A nanobody against a bacterial Hcy-binding domain protein

The target was a bacterial Hcy-binding domain-containing protein, or possibly one domain of it: MISPEEAIAVARAGKAVRESLPIVVNLTYEPTPRGPRTMMGTSPERFIQMLTEQGVNVDAVGTNCGTGADDMAPVVSALRDCTDLPIVAYPNAGMPRMQNGVAVYDESPEVFSEKAAKLVDAGATMVGGCCGTTPKHIQHLCRRLADVR

The starting binder was a 125-residue nanobody: EVQLVESGGGLVQPGGSLRLSCAASGVTGRVTRQGWFRQAPGKGREFVATHRTYEGEDRTNYADSVKGRFTISRDNAGNSVYLQMNSLRAEDTAVYYCLFDLRLSGGSYRIDTYWGQGTQVTVSS

Predicted starting complex, target first:
């Protein structure tokens, strides 16, 4: 449960330890009636502005987890609108369901790859997988991206 | 070879206006995003304005510091992008860079980002 301010502070500290260290800052955004927002109410656009205002030079920004790729596309698009940084997106393999207190992710490699590839159209530079993804999910994604790209 | 050339910078008094232009040459493919970023002395490069097409819809976005004062536009062919800057302030002093994202032809679906060399804007009495 890290706020955008804490994420920026951690990124600044990392650069102070080693200037050449690649720093990627991912936040989790949730859909709201006014667009995607972090738990603390920060939009993707506002986060980029905070980085600029505070003079923190990160190497990439992005989003992960939360929900699947469909809900990530608006986040990626909003980031792409306001930054020249690489954008990283790591969707889950579908929505989790709870089974005996354990999260289970059932999205097939075919469906995952279709949805995740749309993140490239939204503006993502790198797309991977988070919870529930397997080597087969990534294999299907790679094949689909070759056709898109 | 893709090249971007900015023009229209200069010295202007506070409250004045400038119009920046960025012309792309050597374009082979489709322009997917155009934008303006700026860098003041001793600071990092910051977002000013972007235009791009996503899902068939054109979108523009502005940094909060310039909303209502700056307008990004482009020609119909997409080979030039402009920044109309009104009500200029001292803090707008910076080198302004244009950016194009191109999906190049030649059998690749990749998108490459190109930057201009920059044009100086100085707001001073």
């Amino acid at each position: 449960m890290i706020s955008p301010e804490e994420a920026i502070a951690v990124a600044r500290a990392g650069k102070a330890v080693r200037e050449s260290l690649p720093i990627v800052v991912n936040l989790t955004y949730e859909p709201t009636p006014r667009g995607p927002r972090t738990m603390m109410g920060t939009s993707p656009e506002r986060f980029i502005q905070m980085l600029t205002e505070q003079g923190v030079n990160v190497d990439a920004v992005g989003t992960n987890c939360g929900t699947g790729a469909d809900d990530m596309a608006p986040v990626v698009s909003a980031l792409r609108d306001c930054t020249d940084l690489p954008i990283v997106a790591y969707p889950n393999a579908g929505m989790p369901r709870m089974q005996n207190g354990v999260a289970v992710y059932d999205e097939s490699p075919e469906v995952f790859s279709e949805k995740a590839a749309k993140l490239v159209d939204a503006g993502a530079t790198m797309v991977g997988g988070c919870c529930g993804t397997t080597p087969k999910h990534i294999q299907h994604l790679c094949r689909r991206l070759a056709d898109v790209r | 070879e893709v090249q971007l050339v900015e023009s229209g910078g200069g010295l202007v008094q506070p409250g004045g206006s400038l119009r920046l232009s960025c012309a792309a040459s050597g374009v082979t493919g489709r322009v997917t995003r155009q934008g303006w970023f700026r860098q003041a002395p001793g600071k990092g490069r910051e977002f000013v304005a972007t235009h791009r097409t996503y899902e068939g819809e054109d979108r523009t976005n502005y940094a909060d510091s310039v909303k209502g004062r700056f307008t990004i536009s482009r020609d119909n062919a997409g080979n030039s992008v402009y920044l109309q800057m009104n009500s200029l302030r001292a803090e707008d002093t910076a080198v302004y860079y244009c950016l194009f994202d191109l999906r190049l032809s030649g059998g690749s679906y990749r998108i490459d980002t190109y930057w201009g060399q920059g044009t100086q804007v100085t707001v001073s009495s």

The site was a largely helical surface on which the target's Ser77, Arg80, Asp81, Asp84 and Asp121 offered polar groups and Val148 a hydrophobic one. The nanobody met it with Arg33 of CDR1, Thr50, Arg52, Tyr54 and Arg59 of CDR2, Tyr109 of CDR3, and several framework residues. Numbering runs sequentially along each chain, with no antibody scheme. All structures and outcomes here were computed, and no affinity was measured.

The first variant combined R52L, Y54W, Y109M and R110Y, and ranked far worse than the start. The model could not place it reliably. Binder Arg52 had formed a salt bridge with target Asp81 and hydrogen bonds to Ser77 and Ala122, none of which a leucine side chain can supply.

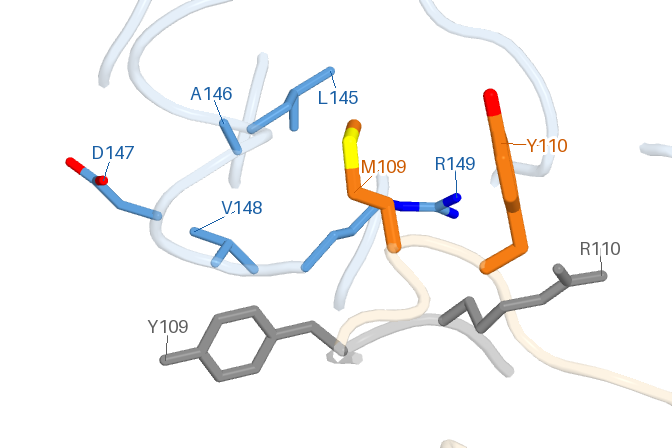
Y109M and R110Y laid onto the starting pose near target Leu145 to Arg149, with old side chains gray, new ones orange and target residues blue. The close-ups each come from a single predicted structure, whose polar contacts are dashed; the text follows the consensus of the predictions, so the two can differ.

R33D, R52S and Y109E together were strongly disfavored by the calculation, which found no dependable pose. Two binder arginines near target Asp81 were lost, one of them to an acid that may have been repelled there. Glutamate was also an unlikely substitute for tyrosine against the target's Val148.

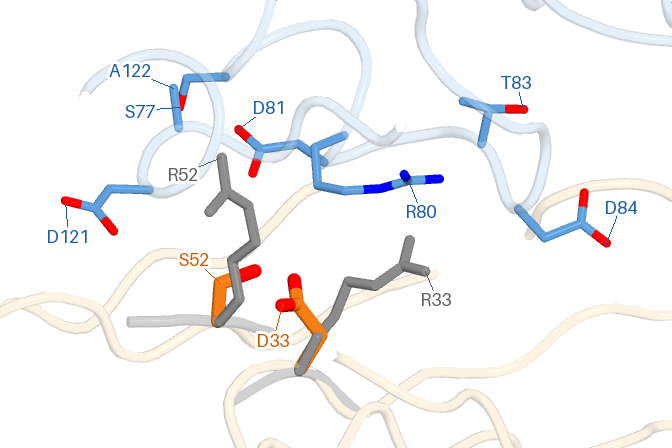
R52S and R33D laid onto the starting pose around target Ser77, Arg80 and Asp81.

A variant with T50D, R52L, L99K and Y109A was expected to be a much weaker binder. Its orientation was uncertain, but binder Thr50 had lain against target Asp81. Placing a carboxylate there while removing the salt bridge from position 52 plausibly left two negative charges unbalanced.

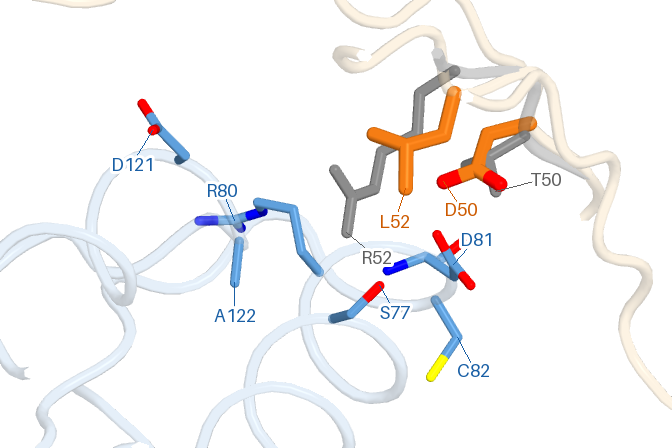
R52L and T50D laid onto the starting pose beside target Arg80, Asp81 and Cys82.

R33K, Y54N and Y109F made the nanobody less likely to bind, by the model, and again left its placement unresolved. Lysine offers fewer donors than binder Arg33, which had bonded to the backbone of target Arg80 and Thr83. The other mutations removed an aromatic ring and a hydroxyl, and the three effects could not be separated.

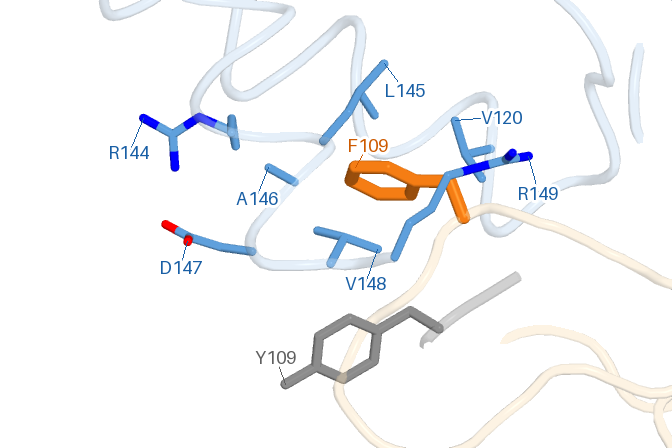
Y109F laid onto the starting pose near target Leu145 and Val148.

The combination of R52N, R110G and T113R ranked far better and became the current lead. Binder Asn52 traded a salt bridge for hydrogen bonds to target Ser77 and Asp81, and binder Arg33 moved onto those same residues. Where binder Arg110 and Thr113 had lacked stable contacts, the Gly110 backbone bonded to target Asp121 and Arg113 formed a salt bridge with target Asp84, despite lying near the target's Arg80.

In this arrangement, binder Tyr109 lay against target Ala117, Lys118, Arg144 and Leu145, and binder Arg103 paired with target Asp121. Removing the side chain at 110 may have let CDR3 settle closer, though no mutation could be credited alone.

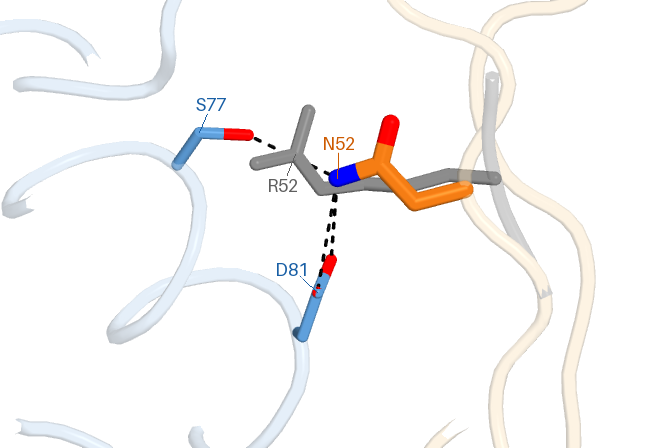
R52N beside target Ser77 and Asp81, with the old binder laid onto the new pose.

Adding T50I, G56D and S108R was predicted to be neutral, and the lead was unchanged. Binder Ile50 exchanged a hydrogen bond to the backbone of target Asp81 for packing, while Asp56 made no lasting contact. Binder Arg108 reached target Val148 but approached the positive Arg149, so gains and costs may have cancelled.

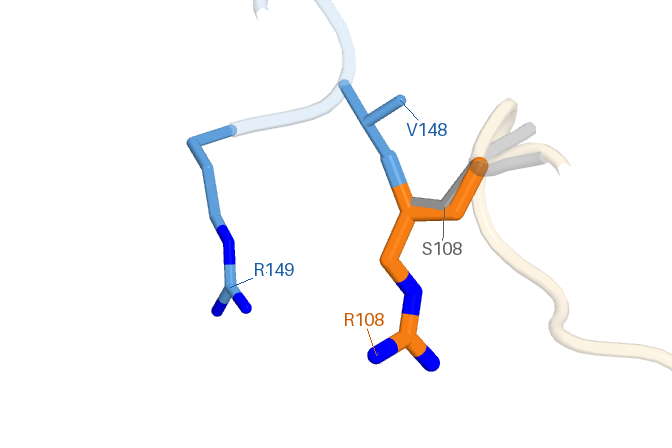
S108R near target Val148 and Arg149.

With N52D, Y109K and G110N, the nanobody was much less likely to bind, by the model, and had no well-defined pose. Aspartate matches asparagine in size, but at binder position 52 it would confront target Asp81 with a like charge. Binder Lys109 would likewise bring positive charge toward target Lys118 and Arg144.

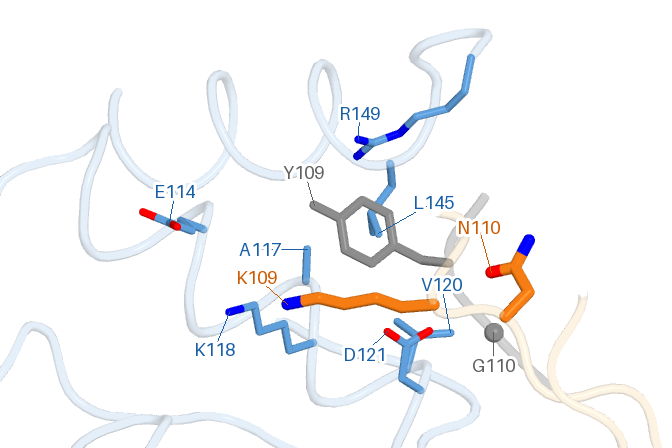
Y109K and G110N laid onto the lead's pose near target Ala117, Lys118 and Asp121.

The calculation disfavored T50P, R103D, G106V and Y109D. Binder Pro50 still touched target Asp81, but Asp103 lost the salt bridge to target Asp121 and Asp109 only grazed target Val148. The hydrogen bond from binder Gly110 also disappeared. New framework contacts apparently did not make up for this loosening of CDR3.

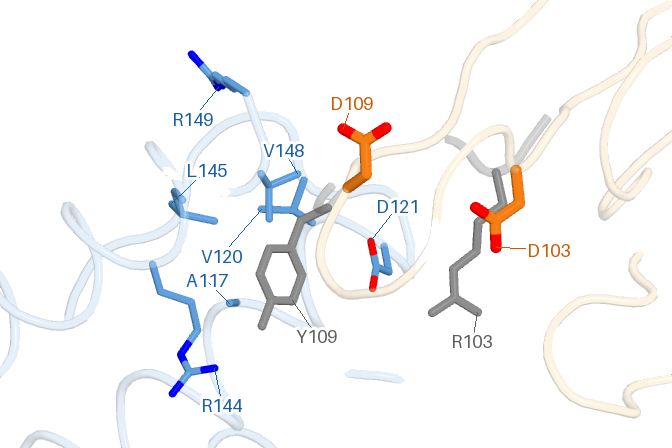
Y109D and R103D near target Ala117, Asp121, Arg144 and Leu145.

N52R, G56D, G110R and R113T ranked far worse than the current lead. This was the starting sequence plus G56D, and the old contacts returned. Binder Arg52 regained its salt bridge with target Asp81, Arg33 retreated to the backbone of target Arg80 and Thr83, and positions 110 and 113 disengaged. A well-connected arginine could thus belong to the less favored arrangement.

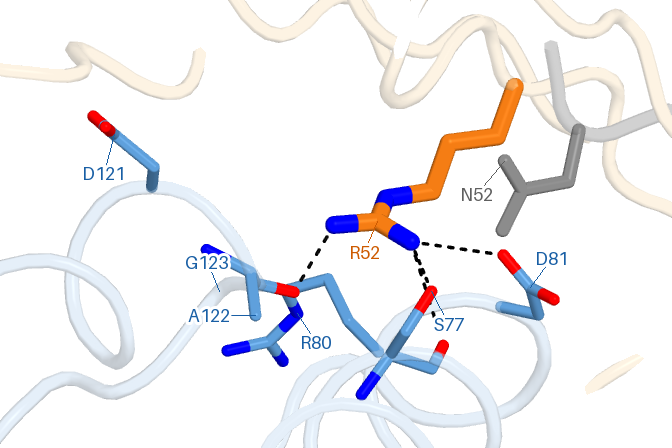
N52R among target Ser77, Arg80, Asp81 and Ala122.

T50I, D58E, D101E and S108R were jointly predicted to be beneficial and were carried forward. Binder Ile50 packed against target Asp81, Arg33 gained a hydrogen bond to the backbone of target Ala122, and the binder's framework added contacts with target Cys82 and Thr52. T50I and S108R had already appeared in the neutral variant. The difference lay in having two glutamates and lacking Asp56, all of which had little or no target contact, so the contacts left the gain largely unexplained.

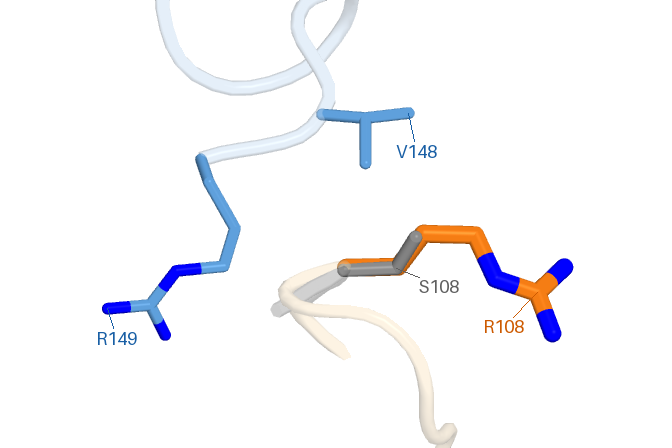
S108R alongside target Val148 and Arg149.

A variant bearing I50K, R103N and G110V was expected to bind much more weakly, and could not be positioned with confidence. Lysine at binder position 50 might seem to suit target Asp81, but that acid already had basic neighbors. Meanwhile, binder Asn103 could form no salt bridge with target Asp121, and Val110 may have crowded the backbone's approach to it.

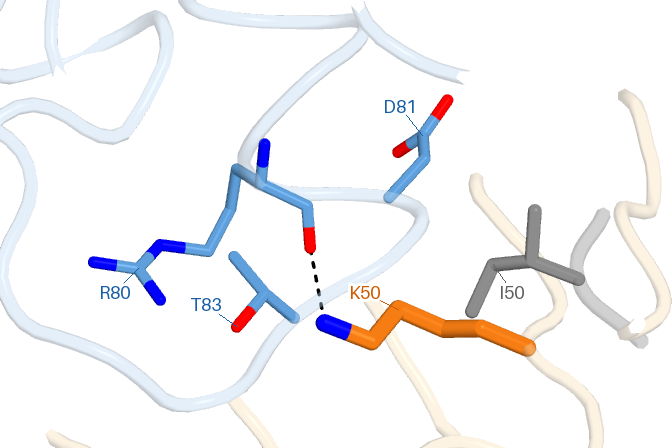
I50K near target Arg80, Asp81 and Thr83.

I50L, G107Y, G110E and R113P were predicted to be highly deleterious, with no reliable binding mode emerging. Proline at binder position 113 could not pair with target Asp84, and Glu110 would put an acid beside target Asp121. Replacing two glycines and adding a proline may also have restricted the shape of CDR3.

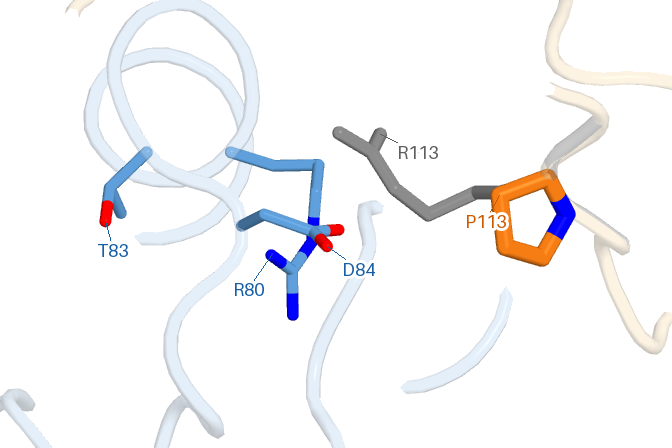
R113P laid onto the lead's pose near target Arg80, Thr83 and Asp84.

The set Y54L, R59K, R103Y and Y109K ranked much worse. Despite keeping its charge, binder Lys59 made neither the salt bridge to target Asp81 nor the hydrogen bonds to Ser77, suggesting that arginine's reach and multiple donors mattered. Binder Tyr103 touched target Asp121 without pairing its charge, and Lys109 left the tyrosine's broad patch for target Val148.

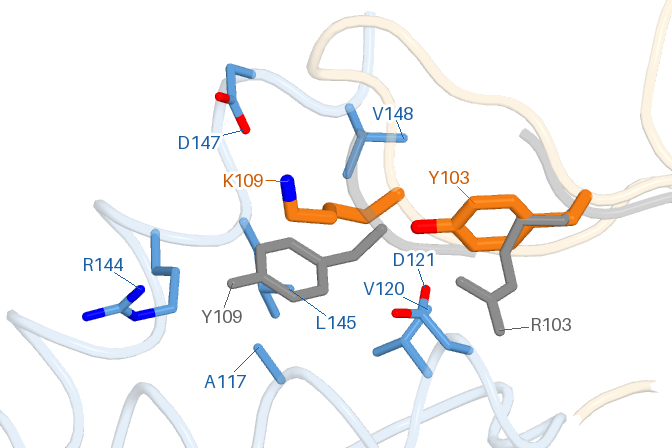
Y109K and R103Y near target Ala117, Asp121, Leu145 and Val148.

The model strongly disfavored R103K, R108T, Y109D and G110L. Binder Lys103 preserved the salt bridge to target Asp121, but Leu110 lost the backbone hydrogen bond and Asp109 gave up the tyrosine's packing. Binder Thr108 and Leu110 rested on target Val148 instead. That contact and the surviving salt bridge seemed insufficient without the rest.

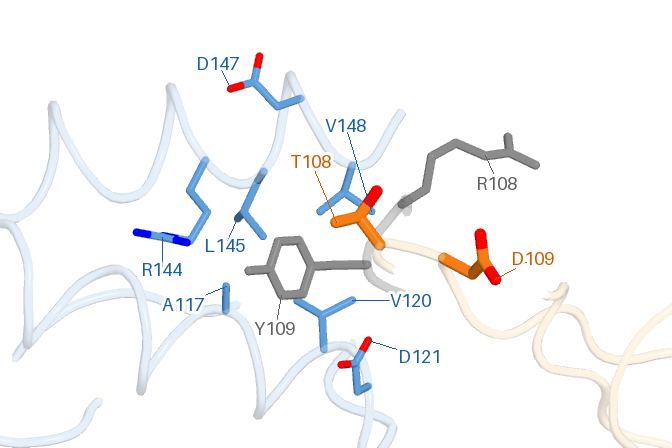
Y109D and R108T near target Asp121, Leu145 and Val148.

R59S, E101W, R103D and I111V gave what was expected to be a far weaker binder. The pose shifted as binder Ser59 lost touch with target Ser77 and Asp81, and Asp103 and Val111 with target Asp121. Binder Trp101 packed against target Arg80 and Asp84, but its added surface apparently could not offset the lost polar contacts.

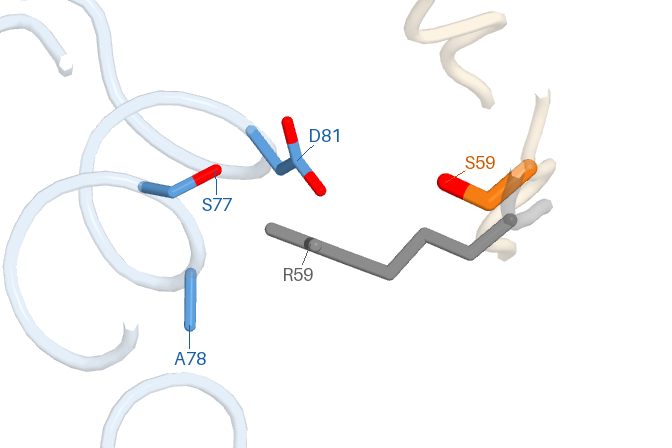
R59S beside target Ser77, Ala78 and Asp81.

I50V, Y54S, G56D and G106D were favored by the calculation and became part of the lead. Binder Val50 kept the packing against target Asp81, whereas Ser54 gave up the tyrosine's contacts with target Asp121 and Ala122. Neither new aspartate engaged the target appreciably. The contacts did not account for the improvement, but they suggested that the ring at binder position 54 was dispensable.

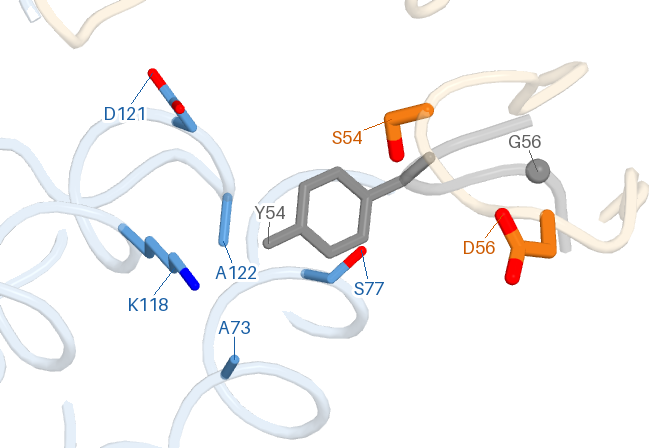
Y54S and G56D near target Ser77, Asp121 and Ala122.

That variant was the best overall, ranking far better than the start with a confidently predicted interface: EVQLVESGGGLVQPGGSLRLSCAASGVTGRVTRQGWFRQAPGKGREFVAVHNTSEDEERTNYADSVKGRFTISRDNAGNSVYLQMNSLRAEDTAVYYCLFELRLSDGRYGIDRYWGQGTQVTVSS

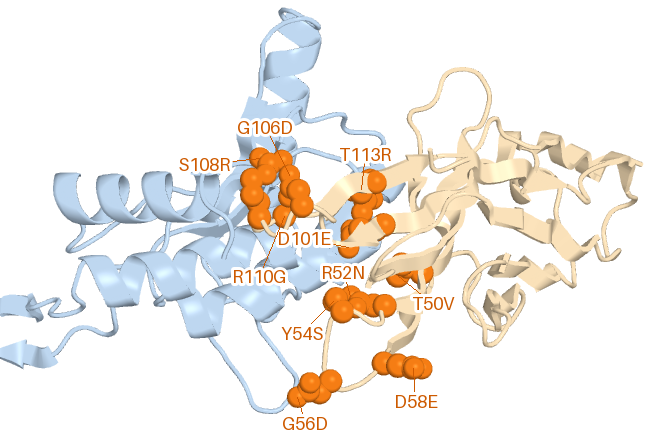
The final complex, with the target pale blue, the binder pale orange and side chains that differ from the start as orange spheres.

The predictions favored a binder that supplied hydrogen-bond donors and positive charge to three target acids. Asp81, with neighboring Ser77, was served by binder Arg33 and Arg59, supported by neutral Asn52 and Asn61. Target Asp84 paired with binder Arg113. Target Asp121 took both a salt bridge from binder Arg103 and a backbone hydrogen bond from Gly110. Beside these polar contacts, the favored designs laid binder Tyr109 across target Ala117, Lys118, Arg144 and Leu145, and framework Phe37 and Phe47 around target Cys82. Binder position 50 accepted a compact, uncharged, β-branched side chain.

The disfavored variants suggested avoiding acids at binder positions facing target Asp81 or Asp121, any side chain at 110, loss of the tyrosine at 109, and shorter substitutes for the arginines at 59 and 103. Because every variant carried several mutations, these preferences describe a predicted arrangement more securely than the contribution of any one residue.